# Substitutions in a nanobody against a Ruegeria DUF2188 protein

The surface this nanobody covered in the models comprised a strand and its adjoining turn, a helical patch, and the loop at the end of the target chain. The target was a DUF2188 domain-containing protein from Ruegeria, possibly just one domain of it. Every structure here was computed, and every effect on binding was a call based on how the modelled interface was rated, with nothing measured.

Target sequence: MSDKCKSELVDGYRFEIEIYRLDNQNKWTLKAVDCKDASYGWDDKFVSDQEALSAAIEILNNEGALGFMGKDTKP

Starting nanobody: QVQLQESGGGSVQAGGSLRLSCVASGSISSFYRMDWYRQAPGKQRELVAGIFSFGLLVYGDFVKGRFTISRDNAKNTVYLQMDSLKPEDTAVYYCAAMKGPSSSGEYDYWGHGTQVTVSS

This is the structural model for those sequences.
Amino acid sequence: MSDKCKSELVDGYRFEIEIYRLDNQNKWTLKAVDCKDASYGWDDKFVSDQEALSAAIEILNNEGALGFMGKDTKP
Amino acid sequence: QVQLQESGGGSVQAGGSLRLSCVASGSISSFYRMDWYRQAPGKQRELVAGIFSFGLLVYGDFVKGRFTISRDNAKNTVYLQMDSLKPEDTAVYYCAAMKGPSSSGEYDYWGHGTQVTVSS
């Protein structure tokens, strides 16, 4: 298993980004954990670890932390 | 105006399984994300699972691999497969949708909820 881990600060909220590839795979998996311990997993796999990291950073910056985490509003 | 309707709730013994469905009315071909939340009596509502239009999945800490969210775009339906259910999963489960990206994190639509009861 090959792993890459990076902590990112977005709008003051910390996200832990993990990028890994299992021995029996030729593509990379991207996961993230937000400051509420919610786990995010991308449905698609990535050809490279750099592509996976770029996708994570791009989405977090484009969405902002609150948009990404969602905000509970009453029904 | 889109309406969300949950179904599939009910009573089950601990260790059992249920599959929740959330069907949207009207046109929803471009929803940015859809999520499941739950609320037990006396507790705050909490994120269970979510699915983004671009393939991202999110799960709350307590799920620990027991639940799986999925989407059928042709049926405008989101599912929550719940396995290995525990009494603490007893709650009203709500479907929520965000039509487009939102910097505030607010959802545009909420369903009325479906009750899930897990007995020991």

Numbering runs sequentially along each chain rather than following an antibody scheme. Each round changed the parent sequence, meaning the best design up to that point, and was compared with it.

## Round 1: Gly55 to Arg

Changing Gly55 to Arg in CDR2 improved predicted affinity. Glycine had only grazed the target's Gly41 and Asp43. Arginine lay against Asp43, made a backbone hydrogen bond with it, and formed salt bridges with Asp43 and Asp44. A positive side chain complements this acidic turn, though the backbone bond could also have supplied the gain. This became the parent sequence.

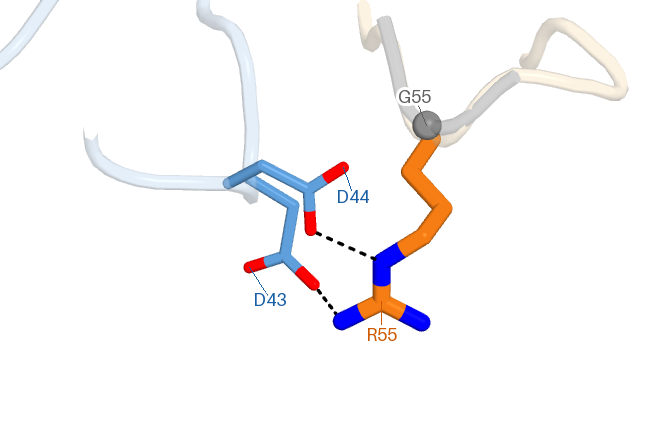
Gly55 to Arg beside the target's Asp43 and Asp44, with the old side chain in gray, the new one in orange and target residues in blue. These views use one predicted model apiece and draw its polar contacts as dashes; the description keeps to bonds found in a majority of the models.

## Round 2: Leu56 to Ile

Leu56 to Ile, also in CDR2, had a favorable computed effect on binding. Isoleucine kept leucine's contacts with the target's Tyr40, Trp42 and Phe68 but dropped the one with Gly41. The binder's Phe54 gained contact with Phe68, while its Trp110 stopped packing against the target's Thr73 and Pro75. Branching nearer the backbone may have fitted this aromatic cluster better. Ile56 was carried forward.

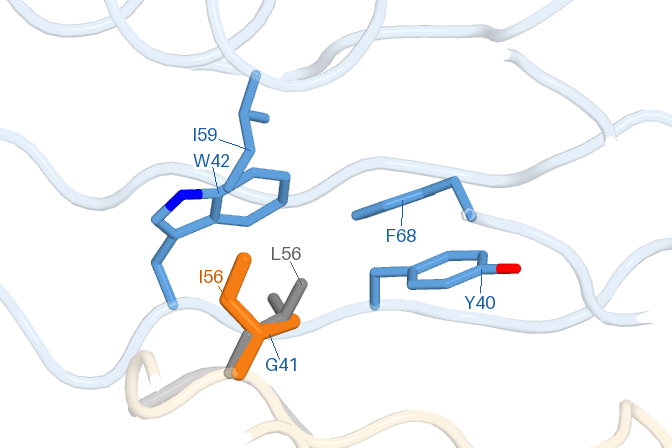
Leu56 to Ile among the target's Tyr40, Gly41, Trp42, Ile59 and Phe68.

## Round 3: Phe52 to Gln and Ser104 to Pro

With Phe52 to Gln in CDR2 and Ser104 to Pro in CDR3, the nanobody was predicted to bind far worse than the parent sequence. Phe52 had rested against the target's Tyr40 and Phe68, while Ser104 had only brushed Leu66 and Lys71. The variant could not be placed reliably on the target. Losing the aromatic ring or stiffening CDR3 could each have been responsible, and both substitutions were dropped.

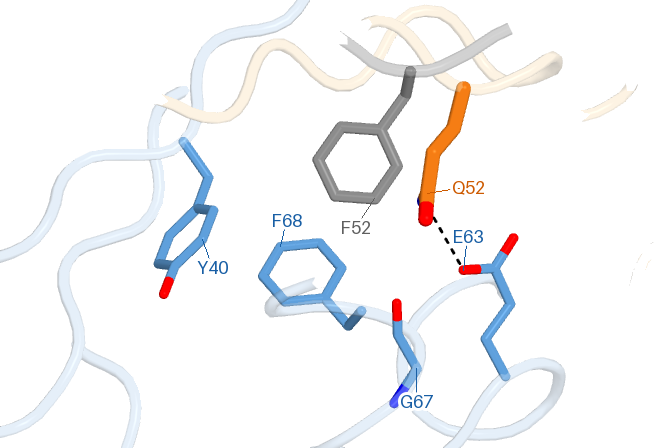
Phe52 to Gln, shown with the target's Tyr40, Glu63, Gly67 and Phe68.

## Round 4: Tyr32 to Arg and Ser103 to Pro

Tyr32 to Arg in CDR1, together with Ser103 to Pro in CDR3, greatly improved predicted affinity. Tyrosine had leaned on and hydrogen-bonded to the target's Glu63, and arginine made a salt bridge there instead. Proline, like serine, only skimmed the target's helix, and the binder's Phe54 lost its contact with Phe68.

The charge pair was the visible explanation, but proline may also have steadied CDR3, and neither was tested alone. Both entered the parent sequence.

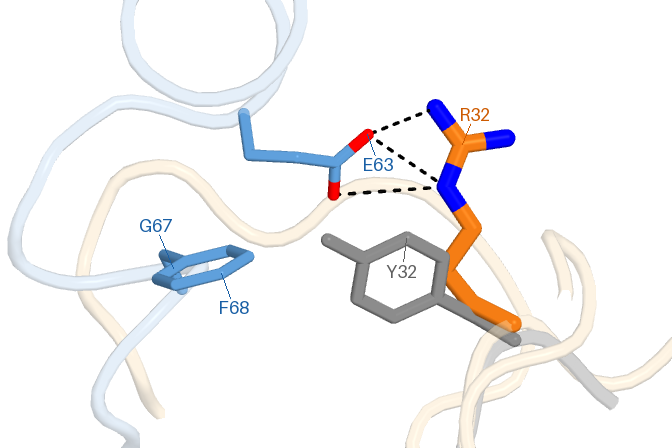
Tyr32 to Arg near the target's Glu63, Gly67 and Phe68.

## Round 5: Phe54 to Val

The modelled effect of Phe54 to Val in CDR2 was unfavorable for binding. Phenylalanine had covered the target's Ile59 and Glu63, whereas valine held no lasting contact. The binder's Phe52 took over those partners and left Tyr40. Its Ile56 also lost the target's Phe68, and its Arg33 lost a hydrogen bond to Gly67. The large ring apparently helped hold its neighbors in place, and Phe54 stayed.

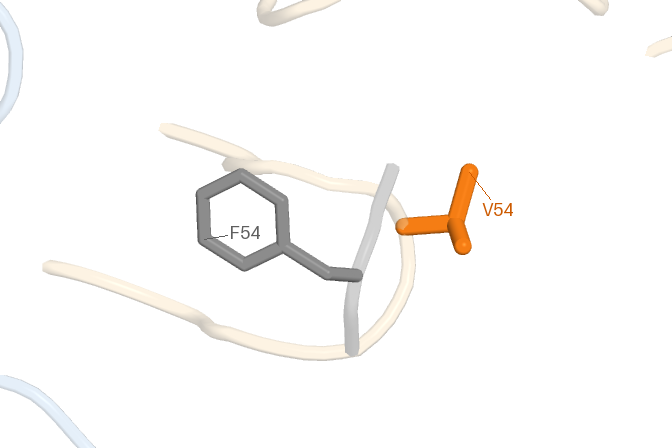
Phe54 to Val, with the old binder laid onto the new pose and no target residue near enough to draw.

## Round 6: Val58 to Leu

Val58 to Leu in CDR2 gave a weaker predicted binder than the parent sequence. Both side chains sat against the target's Tyr40, so the contacts did not explain the loss. Valine generally favors strand conformations, which may have mattered between the binder's Leu57 and Tyr59, both paired with the target's backbone. Valine was retained.

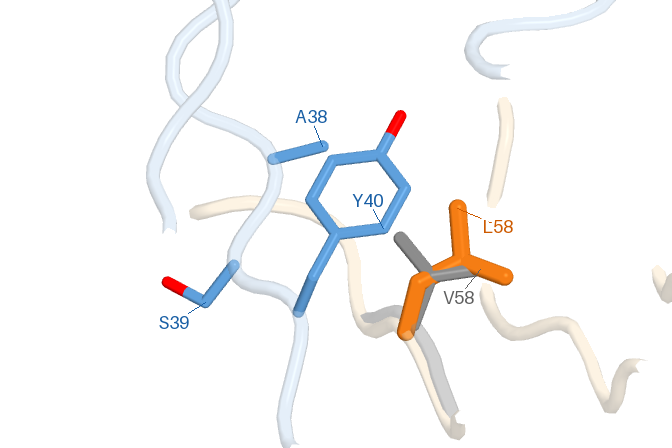
Val58 to Leu alongside the target's Ala38, Ser39 and Tyr40.

## Round 7: Ile56 to Leu and Met98 to Ala

Returning Ile56 to Leu while changing Met98 to Ala in CDR3 severely compromised predicted affinity. Leucine still met the target's Tyr40, Trp42 and Phe68, but alanine lost methionine's glancing contact with Gly67 and Gly70. The binder's Phe52 also left the target's Tyr40, and its Arg45 left Lys74. The reversion probably contributed, given round 2, though Met98 may have supported CDR3 as well. Neither substitution was kept.

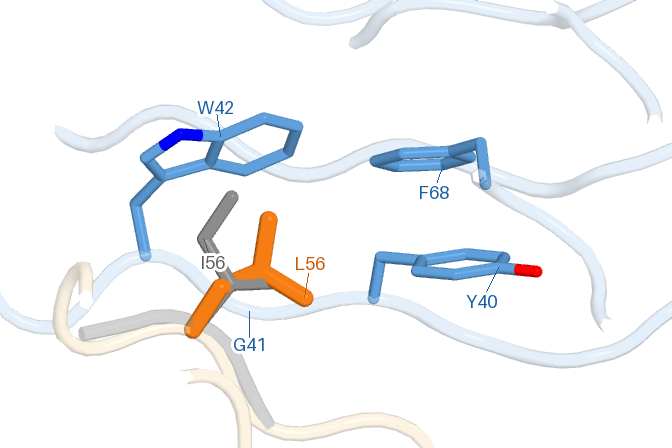
Ile56 to Leu next to the target's Tyr40, Gly41, Trp42 and Phe68.

## Round 8: Val58 to Met and Ser104 to Glu

Val58 to Met combined with Ser104 to Glu had a strongly unfavorable computed effect on binding. Methionine still lay against the target's Tyr40, and glutamate remained at the fringe of Leu66 and Lys71, forming no salt bridge. These contacts left the drop unexplained. A longer side chain at binder position 58 may again have been costly, but its share was unknown. The parent sequence stood.

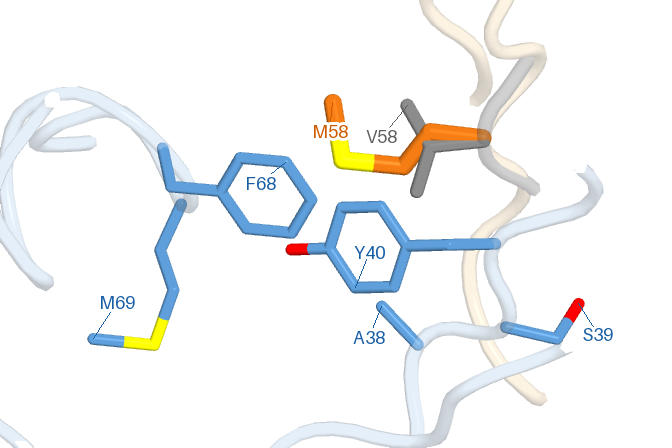
Val58 to Met with the target's Ala38, Ser39, Tyr40, Phe68 and Met69.

## Round 9: Arg33 to Lys

The Arg33 to Lys variant in CDR1 was predicted to bind about as well as the parent sequence. Arginine had hydrogen-bonded to the backbone of the target's Gly67 and Phe68, while lysine merely grazed those residues and Met69. The bonds therefore seemed dispensable, at least with a positive charge still near the end of the helix. Arg33 remained.

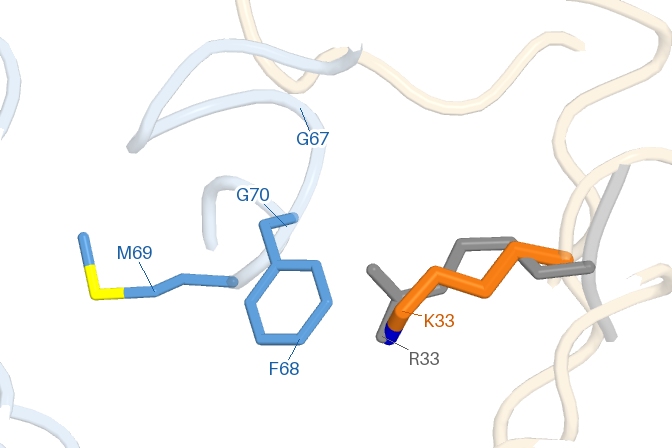
Arg33 to Lys facing the target's Gly67, Phe68, Met69 and Gly70.

## Round 10: Phe52 to Tyr

Phe52 to Tyr lowered predicted affinity. The ring still met the target's Tyr40 and Phe68, and tyrosine added a hydrogen bond to the Phe68 backbone, but the binder's Ile56 lost contact with Phe68. Accommodating a polar group may have disturbed the hydrophobic packing by more than the new bond repaid. Phenylalanine was kept.

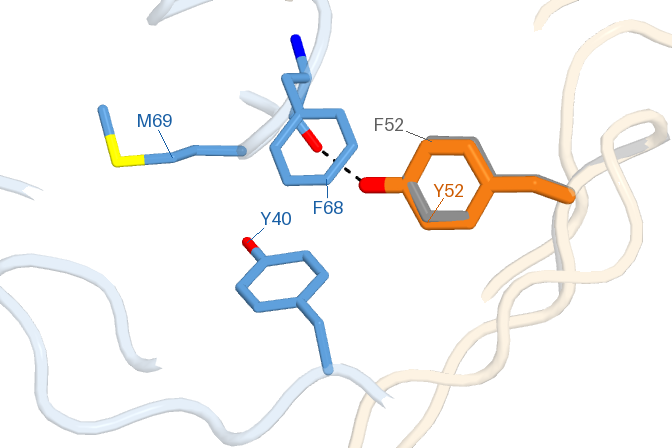
Phe52 to Tyr beside the target's Tyr40, Phe68 and Met69.

## Round 11: Phe54 to Met

The computed effect of Phe54 to Met on binding was unfavorable. Like valine, methionine failed to hold the target's Ile59 and Glu63, and the binder's Phe52 again moved to them from Tyr40. The binder's Arg55 also lost its packing and salt bridge with the target's Asp43. Hydrophobicity alone seemed insufficient without the broad, rigid ring, so Phe54 stayed.

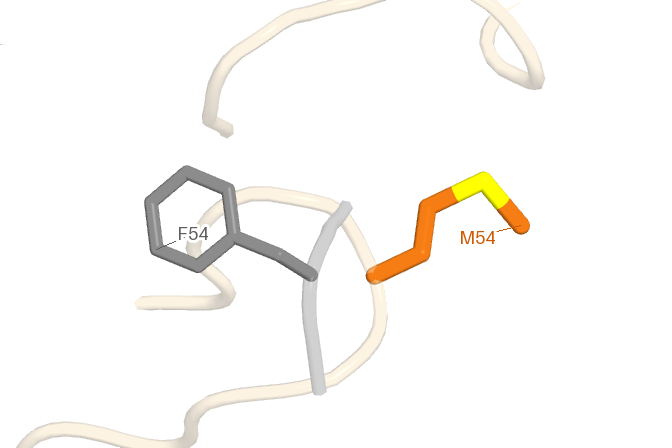
Phe54 to Met, with the old binder overlaid on the new pose and no target residue within drawing range.

## Round 12: Ser104 to Trp and Tyr107 to Asp

Ser104 to Trp plus Tyr107 to Asp, both in CDR3, gave a poorer predicted binder than the parent sequence. Tryptophan only brushed the target's Lys71, and aspartate lost tyrosine's contact with Gly70. The binder's Gly105 also lost its backbone bond to Lys71.

New contacts from the binder's Arg33, Tyr37 and Leu47 to the target's Met69, Lys71 and Asp72, respectively, apparently did not compensate. The substitutions could not be judged separately, and both were discarded.

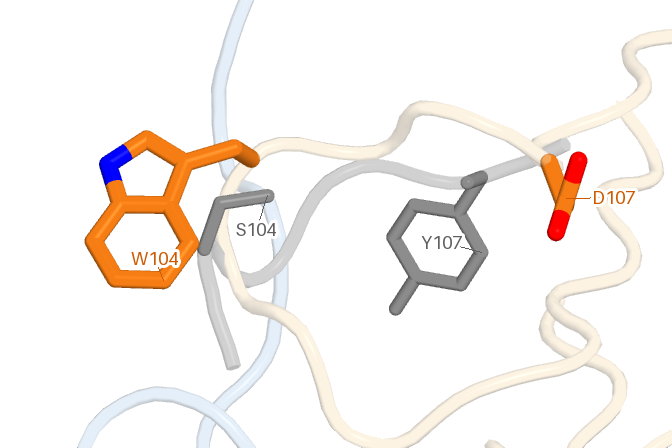
Tyr107 to Asp and Ser104 to Trp, with the old binder laid onto the new pose and no target residue close enough to show.

## Round 13: Tyr107 to Lys

Tyr107 to Lys compromised predicted affinity. Tyrosine had lain against the target's Gly70, whereas lysine only skimmed Gly70, Lys71 and Thr73. The binder's Arg45 also lost contact with the target's Lys74. Glycine leaves backbone exposed, and a flat ring probably covered it better than either charged replacement did. Tyr107 was retained.

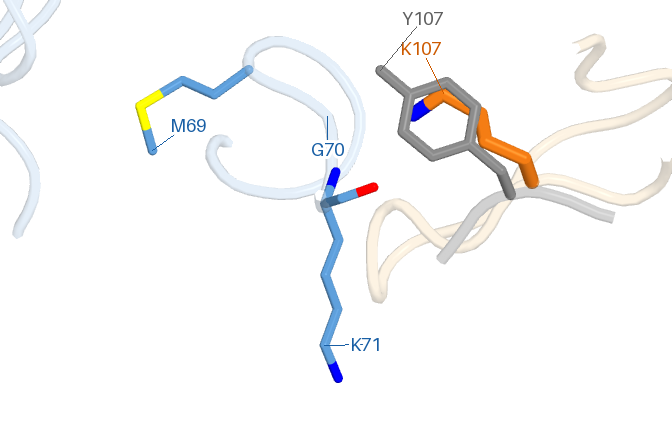
Tyr107 to Lys near the target's Met69, Gly70 and Lys71.

## Round 14: Leu57 to Ile

Leu57 to Ile in CDR2 had essentially no effect on predicted binding. The backbone hydrogen bond to the target's Gly41 persisted, and the binder's Val58 gained contact with the target's Ala38. Since position 57 bound through its main chain, its side chain probably mattered little. The parent sequence was unchanged.

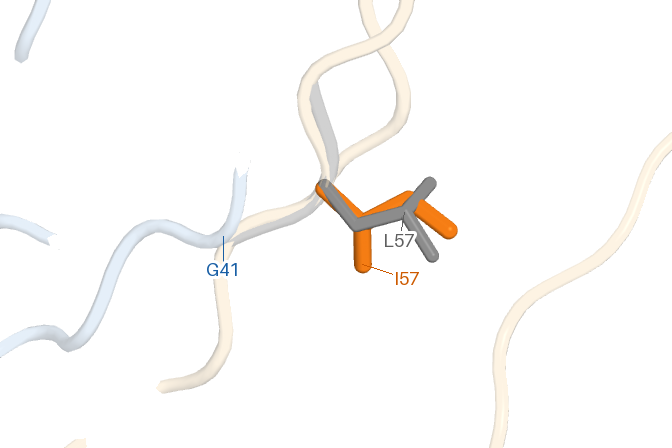
Leu57 to Ile opposite the target's Gly41.

## Round 15: Arg55 to Gly and Pro101 to Arg

With Arg55 to Gly and, in CDR3, Pro101 to Arg, the nanobody was predicted to bind about as well as the parent sequence. Glycine gave up the salt bridges to the target's Asp43 and Asp44 but kept the backbone bond to Asp43. Arg101 lightly touched the target's Asn62 and Glu63, where proline had made no stable contact. Either Arg101 offset a loss, or the salt bridges mattered little once the backbone bond was in place. Neither substitution was adopted.

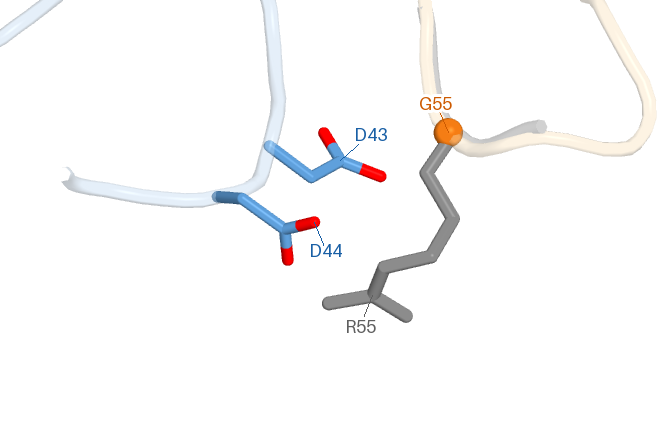
Arg55 to Gly by the target's Asp43 and Asp44.

## Round 16: Arg55 to Lys and Leu57 to Asp

Arg55 to Lys with Leu57 to Asp left predicted affinity about the same. Lysine kept the packing and backbone bond with the target's Asp43 but formed a salt bridge only with Asp44. The new aspartate preserved the backbone bond to Gly41 despite bringing negative charge near Asp43. Intact backbone pairing may have explained the tolerance. The parent sequence stood.

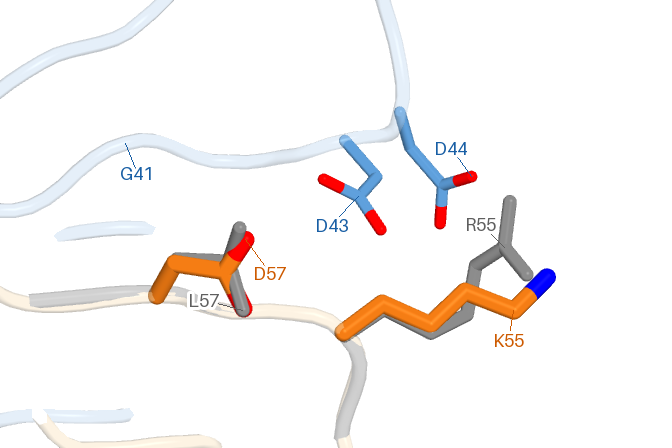
Arg55 to Lys and Leu57 to Asp with the target's Gly41, Asp43 and Asp44.

## Round 17: Ile56 to Leu and Gly105 to Ala

Ile56 to Leu paired with Gly105 to Ala in CDR3 had a strongly unfavorable effect on modelled binding. Leucine kept the same aromatic partners on the target. Alanine pressed against the target's Leu66, Gly70 and Lys71 but lost glycine's backbone bond to Lys71, while the binder's Arg45 gained a bond to the Lys74 backbone. The added methyl may have prevented a close backbone approach, although the reversion probably contributed too. Both were rejected.

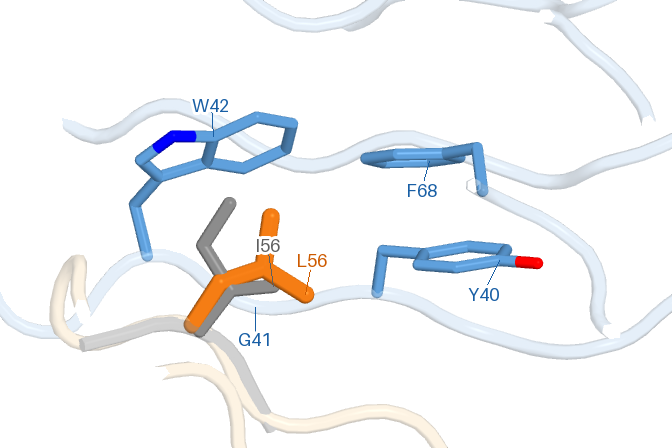
Ile56 to Leu against the target's Tyr40, Gly41, Trp42 and Phe68.

## The resulting design and what the target wants

The best design was the one from round 4, carrying Tyr32 to Arg, Gly55 to Arg, Leu56 to Ile and Ser103 to Pro. It was predicted to bind far better than the starting nanobody, with a confidently modelled interface.

Final nanobody: QVQLQESGGGSVQAGGSLRLSCVASGSISSFRRMDWYRQAPGKQRELVAGIFSFRILVYGDFVKGRFTISRDNAKNTVYLQMDSLKPEDTAVYYCAAMKGPSPSGEYDYWGHGTQVTVSS

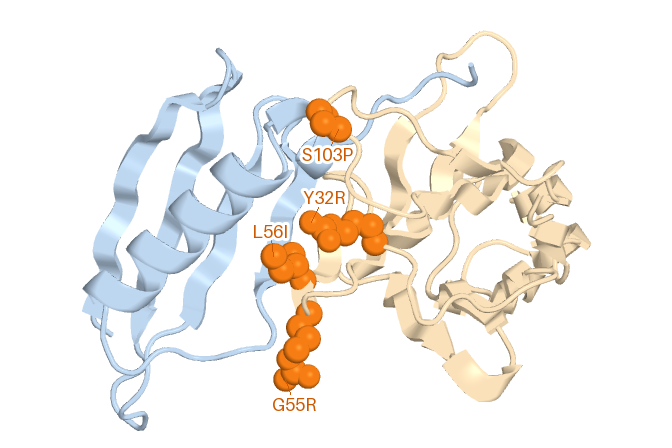
The whole final complex, with the target in pale blue, the binder in pale orange and side chains that differ from the start as orange spheres.

The predictions favored a close hydrophobic fit from CDR2: Phe52 against the target's Tyr40 and Phe68, Phe54 over Ile59 and Glu63, Ile56 against Tyr40, Trp42 and Phe68, and compact Val58 on Tyr40. Around this core, binder positions 55, 57 and 59 paired with the backbone of the target's Asp43, Gly41 and Ser39, and the side chains at 55 and 57 appeared more forgiving.

They also favored the binder's Arg32 facing the target's Glu63, though only tested together with Pro103. Either arginine or lysine served at binder position 33. Along the target's terminal loop, the preferred design kept the Tyr107 ring on Gly70 and the Gly105 backbone bonded to Lys71.

The predictions argued against polar groups at binder position 52, loss of the ring at 54 or 107, leucine at 56 and longer side chains at 58. Changes at 98, 104 and 105 also appeared in weaker predicted binders, but always alongside another substitution, so their individual costs remained uncertain.